# Mutating a minibinder against a bacterial target

The target was a bacterial gamma-butyrobetaine hydroxylase-like N-terminal domain-containing protein.

Target sequence: MAPDPRVYPSDIGPSEDERNLRVVWGDGVVSEYDPRSLRILCPCAGCVDEMTGERTLKAETVERGVYPTAIHYVGQYALQFVWSDGHSTGLYTFEYLREIWDRSVHEA

Starting binder sequence: GEHTYRANGSTLRFRADGDKLTLLEAPKTEADARILIAMMRRDFSEASVRIMEFMARRTIAKRQQ

A model of the two together, with the target as the first chain:
Amino acid sequence: MAPDPRVYPSDIGPSEDERNLRVVWGDGVVSEYDPRSLRILCPCAGCVDEMTGERTLKAETVERGVYPTAIHYVGQYALQFVWSDGHSTGLYTFEYLREIWDRSVHEA
Amino acid sequence: GEHTYRANGSTLRFRADGDKLTLLEAPKTEADARILIAMMRRDFSEASVRIMEFMARRTIAKRQQ
């Protein structure tokens, strides 16, 4: 069965101004993610309470210039980042990345 | 494994272990990165190159703040 094009990336790389992570999705949507924003939205158990689902990471503790020092694909469904602050435990599914984008567009 | 590309006294060095890319040494400038990423593109998939390009450029930008 073909994957859902809305959550299947055809390209992942730098944005045109090279500041952000840019994803082109199978449905043609293009999303961009500021590195600090991604770090703040890390979905791991250290950043989100497993019992309540509430974000426990305080945005002000995240360095403004945080950037990834390693990135790897996990299967064909996620990315994992190693951040310049040493944090590496978050698994960012493509579904989650698309959700972040869709939420930001509707709320803006 | 580790991979190294050199040009103009600048280096792009990284590890590629399956689907994981780890930047070990970023080029000194954006101009050097353009050259070194182009050299990498001859040996690696576009997916790998695009991710490495993102990491290298963010690292260079951080150094220049």
């Amino acid at each position: 069965m073909a994957p859902d094009p809305r959550v299947y990336p055809s390209d992942i790389g730098p944005s045109e101004d090279e500041r952000n992570l840019r994803v082109v999705w199978g449905d043609g949507v293009v999303s961009e993610y500021d590195p600090r924003s991604l770090r703040i939205l890390c979905p791991c158990a250290g950043c989100v309470d497993e019992m309540t689902g509430e974000r426990t990471l305080k945005a002000e503790t995240v360095e403004r210039g945080v950037y990834p020092t390693a990135i790897h694909y996990v299967g064909q469904y996620a990315l994992q980042f190693v951040w310049s602050d040493g944090h590496s435990t978050g698994l960012y599914t493509f579904e989650y990345l698309r959700e972040i984008w869709d939420r930001s567009v509707h709320e803006a | 494994g580790e991979h190294t590309y050199r040009a103009n006294g600048s280096t792009l060095r990284f590890r590629a272990d399956g689907d994981k890319l780890t930047l070990l040494e970023a080029p000194k400038t954006e101009a050097d990165a353009r050259i070194l990423i182009a050299m990498m593109r001859r040996d690696f998939s576009e997916a790998s190159v695009r991710i490495m390009e993102f990491m290298a450029r963010r690292t260079i930008a951080k150094r220049q703040q």

All structures and binding effects described here were inferred by computation, not observed in experiments.

## 1. Glu53Lys

Glu53, in the binder's second helix, rested against target Pro14, near the like charge of target Glu18. Glu53Lys was predicted to weaken binding. The mutant had no reliable bound position, so contacts could not explain why a seemingly sensible charge reversal fared worse.

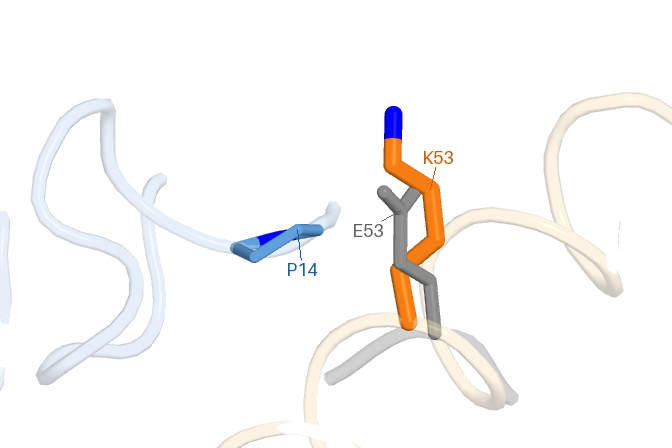
Glu53Lys overlaid on the earlier pose beside target Pro14, with the old side chain gray, the new one orange and the target blue. The close-ups each come from a single predicted structure, whose polar contacts are dashed; the description keeps to bonds found in a majority of the models.

## 2. Lys62Ala

Lys62, late in the same binder helix, formed a salt bridge with target Glu63 and touched target Gly65 and Tyr67. Modeling suggested that the binder gained affinity upon Lys62Ala, and this mutant became the current lead. Alanine kept only the Tyr67 contact. The salt bridge may have been worth less than the cost of holding a flexible lysine still.

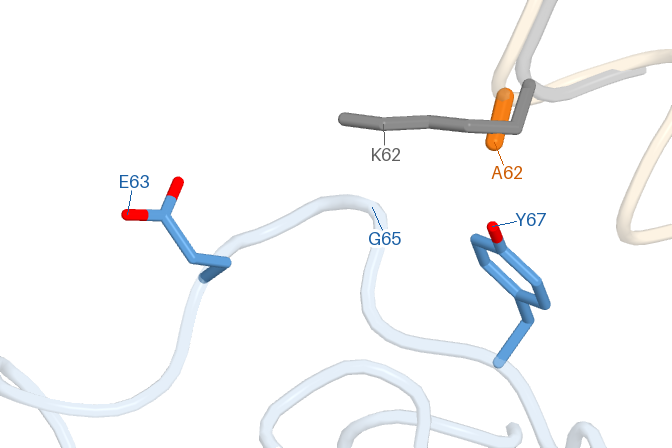
Lys62Ala with target Glu63, Gly65 and Tyr67.

## 3. Glu53Trp

A bulky aromatic replaced binder Glu53, next to target Pro14 and Glu18. Relative to the current lead, Glu53Trp was computed to be a strongly affinity-reducing change. No dependable complex emerged, leaving it unclear whether the added bulk or the missing glutamate mattered more.

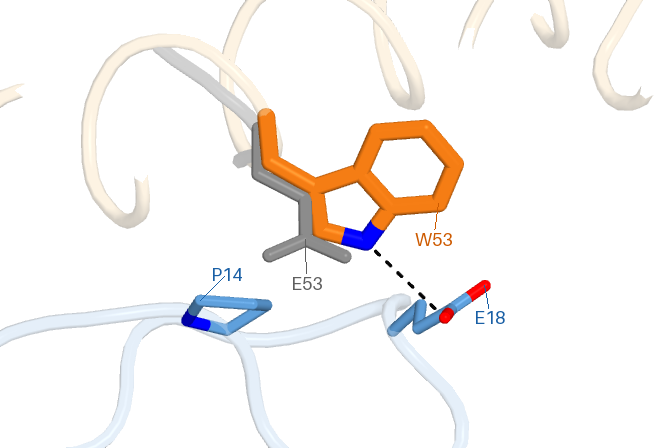
Glu53Trp with target Pro14 and Glu18.

## 4. Arg58Trp

From the second helix, binder Arg58 hydrogen-bonded to the backbone of target Glu18 and lay against target Arg19 and Pro35. The Arg58Trp substitution sharply reduced predicted affinity. The mutant could not be placed with confidence. A rigid indole probably could not reproduce arginine's reach and hydrogen-bonding geometry.

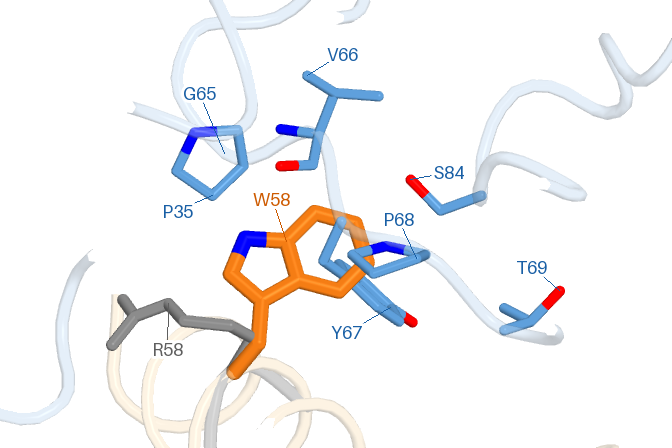
Arg58Trp overlaid on the earlier pose, with target residues including Pro35, Tyr67 and Pro68.

## 5. Asp19Gly

Asp19, in the loop before the binder's third strand, touched target Tyr73 and shared a backbone hydrogen bond with it. Asp19Gly was predicted to strengthen binding and joined Lys62Ala in the current lead. Glycine gave up the packing but kept the hydrogen bond. Its wider range of backbone angles may have let the loop meet the target strand with less strain.

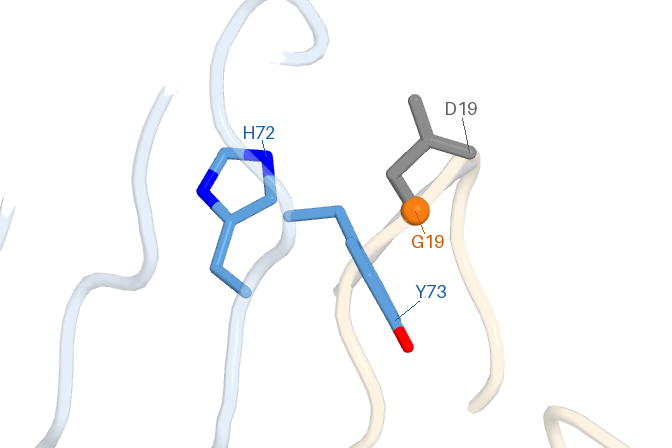
Asp19Gly with target His72 and Tyr73.

## 6. Phe54Gln

Phe54 projected from the binder's second helix among target Pro14, Asn20, Leu21, Pro35, Pro68 and Ile71. Modeling suggested that the binder lost much of its affinity upon Phe54Gln. No convincing bound arrangement remained. A polar amide was probably a poor substitute for an aromatic ring in this largely nonpolar pocket.

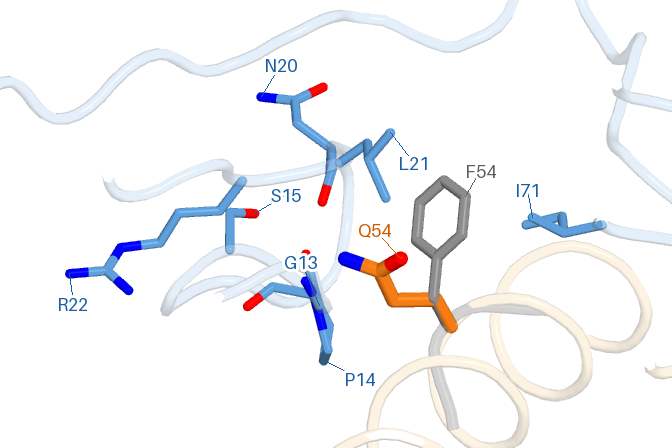
Phe54Gln overlaid on the earlier pose, with target residues including Pro14, Asn20, Leu21 and Ile71.

## 7. Glu53Leu

This mutation made binder position 53 nonpolar, where glutamate had touched target Pro14 and approached target Glu18. Glu53Leu was an affinity-reducing change in the predictions. Leucine still touched Pro14, and binder Arg58 gained a contact with target Tyr67, so the contacts did not explain the loss. With three dissimilar replacements all faring worse, glutamate may have been supporting the binder's own helix.

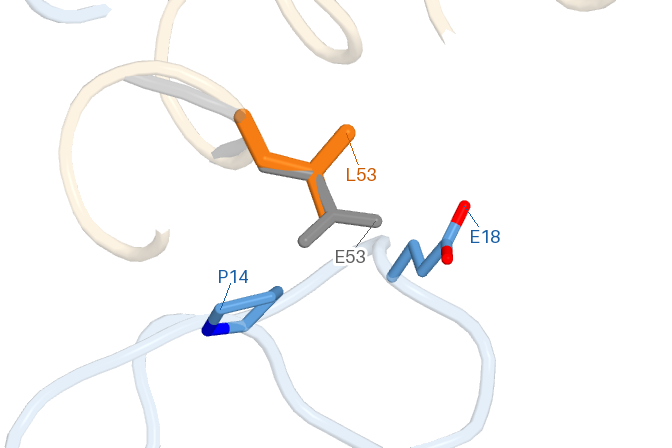
Glu53Leu with target Pro14 and Glu18.

## 8. Lys20Arg

Lys20, on the binder's third strand, leaned on target His72. The Lys20Arg substitution preserved the charge but reduced predicted affinity. Arginine also touched His72, while binder Met55 lost its contact with target Pro68. The larger head group may have shifted the binder's seating, though that link was uncertain.

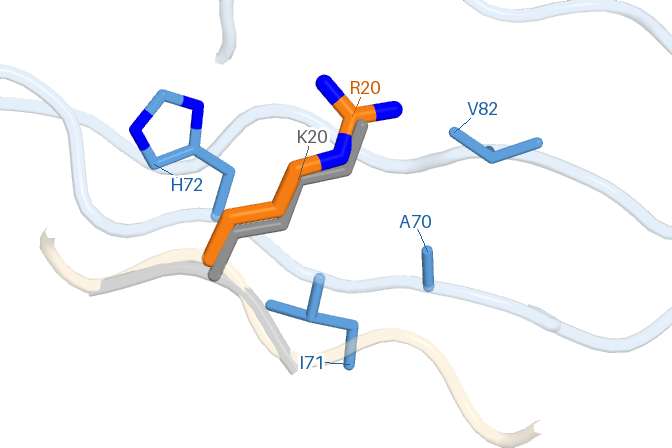
Lys20Arg with target Ala70, Ile71, His72 and Val82.

## 9. Ile51Thr

Ile51, in the binder's second helix, nestled against target Ile12 and Ile71. Ile51Thr was predicted to weaken binding greatly. The mutant had no trustworthy placement on the target. Threonine kept the branched shape but was smaller and carried a hydroxyl, which likely disrupted the hydrophobic cluster of isoleucines.

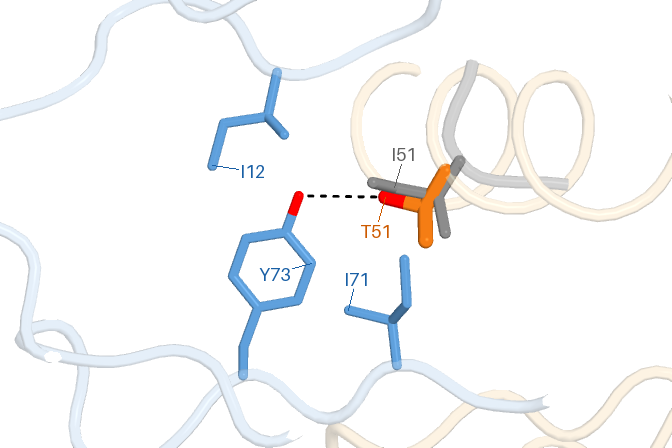
Ile51Thr with target Ile12, Ile71 and Tyr73.

## 10. Gly19Ile

In the current lead, loop residue Gly19 made a backbone hydrogen bond with target Tyr73. Modeling suggested a large loss of affinity upon Gly19Ile. The bound arrangement became uncertain. Isoleucine allows fewer backbone shapes than either glycine or aspartate, so all three results fitted the idea that this loop needed conformational freedom.

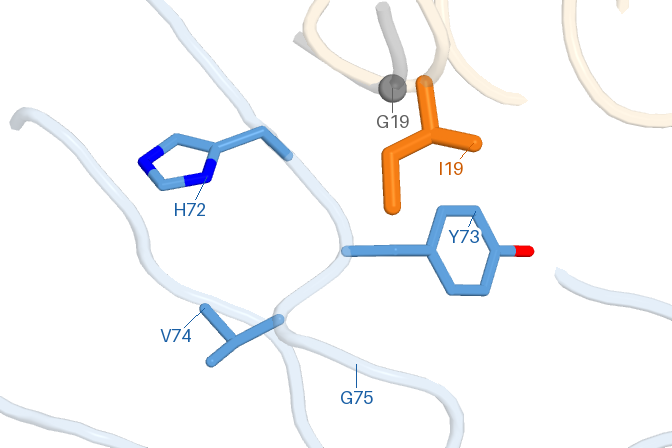
Gly19Ile with target His72, Tyr73, Val74 and Gly75.

## 11. Met55Asp

Met55 stretched from the binder's second helix across target Pro68, Thr69, Ala70 and Ile71. Met55Asp was computed to be a severely affinity-reducing change. There was no reliable complex to inspect. Aspartate was probably too short to cover this mostly nonpolar surface, and burying its charge would have meant a costly loss of surrounding water.

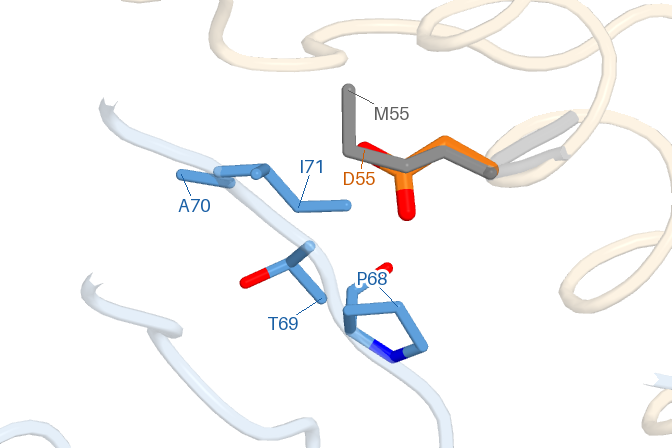
Met55Asp overlaid on the earlier pose, with target Pro68, Thr69, Ala70 and Ile71.

## 12. Phe54Met

A flexible hydrophobic chain replaced binder Phe54 in the pocket that included target Pro14, Leu21, Pro68 and Ile71. The Phe54Met substitution greatly reduced predicted affinity. As with glutamine, no well-defined binding mode emerged. Hydrophobicity alone seemed insufficient, suggesting that the pocket favored the ring's broad, flat shape.

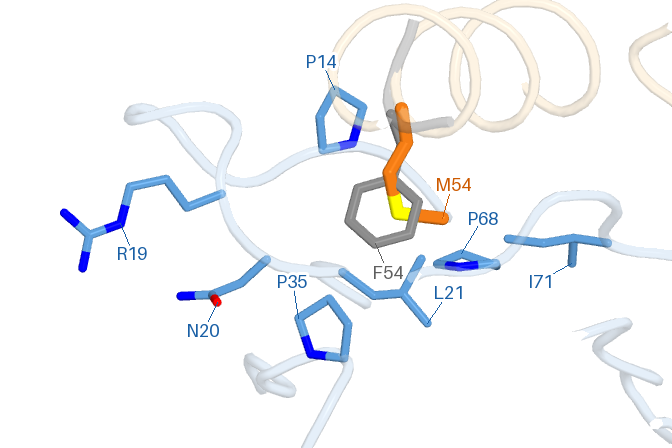
Phe54Met with target residues including Pro14, Arg19, Leu21, Pro68 and Ile71.

## 13. Arg57Ala

Arg57, in the binder's second helix, lay against target Glu18 and formed a salt bridge with it. Arg57Ala was predicted to strengthen binding greatly and was added to the current lead. Alanine still touched Glu18, without the charge pairing. Elsewhere, binder Ala47 gained a contact with target Tyr73, and binder Met55 lost one with target Thr69. A small, helix-favoring residue may have let the helix settle more favorably, outweighing the salt bridge.

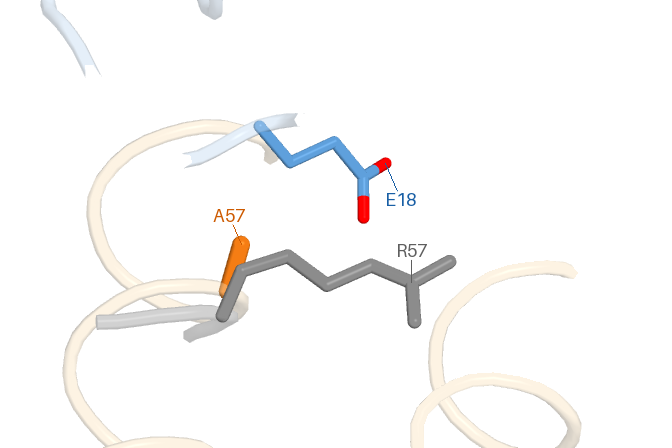
Arg57Ala with target Glu18.

## 14. Leu23Gly

Leu23, on the binder's third strand, met the target only through a backbone hydrogen bond with Thr69. Modeling suggested that the binder lost a great deal of affinity upon Leu23Gly. That bond survived, but those from binder Gly18 to target His72 and from binder Gly19 to target Tyr73 disappeared. Glycine probably loosened the strand, with effects reaching the preceding loop.

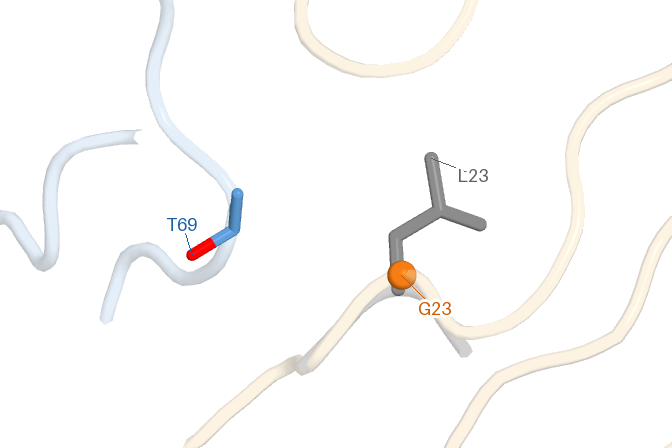
Leu23Gly with target Thr69.

## 15. Phe54Met

This mutation was repeated in the current lead, which now carried Ala57. Binder Phe54 still occupied the same pocket around target Leu21 and Ile71. Phe54Met was again a strongly affinity-reducing change in the predictions. The mutant once more lacked a credible bound position, so the gain at position 57 had apparently not eased the need for the ring.

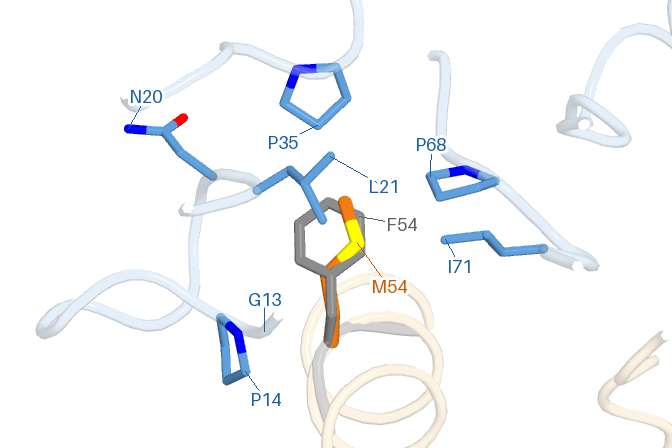
Phe54Met with target residues including Gly13, Pro14, Leu21, Pro35 and Ile71.

## 16. Ala57Asn

Binder Ala57 touched target Glu18, and this mutation put a polar amide in its place. The Ala57Asn substitution reduced predicted affinity. Asparagine kept the contact and added a hydrogen bond to Glu18, while binder Arg50 reached target Pro14. However, binder Arg58 lost its bond to the Glu18 backbone, and binder Ala47 left target Tyr73. Like arginine, asparagine may have prevented the helix seating that alanine allowed.

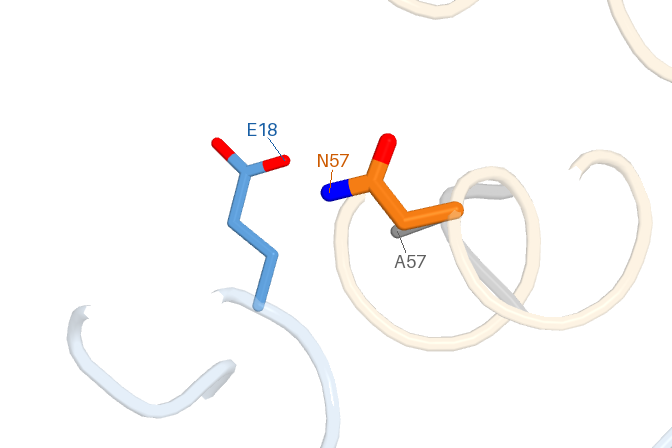
Ala57Asn with target Glu18.

## The final design

The best design was Asp19Gly+Arg57Ala+Lys62Ala, which was predicted to bind far better than the starting binder and had a confidently modeled interface.

Final sequence: GEHTYRANGSTLRFRADGGKLTLLEAPKTEADARILIAMMRRDFSEASVRIMEFMAARTIAARQQ

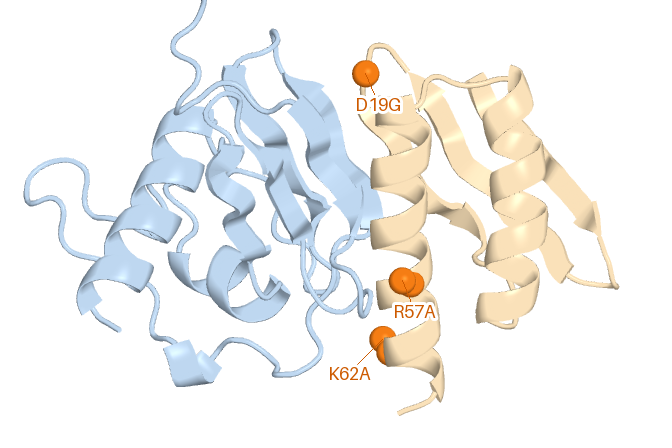
The final complex, with the target pale blue, the binder pale orange and the side chains that differ from the start as orange spheres.

## What this target wanted from a binder

The predictions favored a binder strand paired with the target's strand, alongside a helix supplying hydrophobic side chains. The backbones of binder Gly19, Leu21 and Leu23 bonded to target Tyr73, Ile71 and Thr69, respectively. Along this binder segment, glycine did best at 19, lysine outperformed arginine at 20, and leucine was far better than glycine at 23.

On the binder helix, the predictions favored nonpolar Ile51 and Met55 and aromatic Phe54, all gathered around target Ile71. They also favored binder Arg58 reaching the backbone of target Glu18, glutamate at binder position 53, and small alanines over salt-bridging residues at 57 and 62.

The binder changes to avoid, by these predictions, were polar residues at 51, 54 or 55, loss of the ring at 54, tryptophan at 53 or 58, and isoleucine at 19. An extra salt bridge or hydrogen bond did not by itself mean better predicted binding.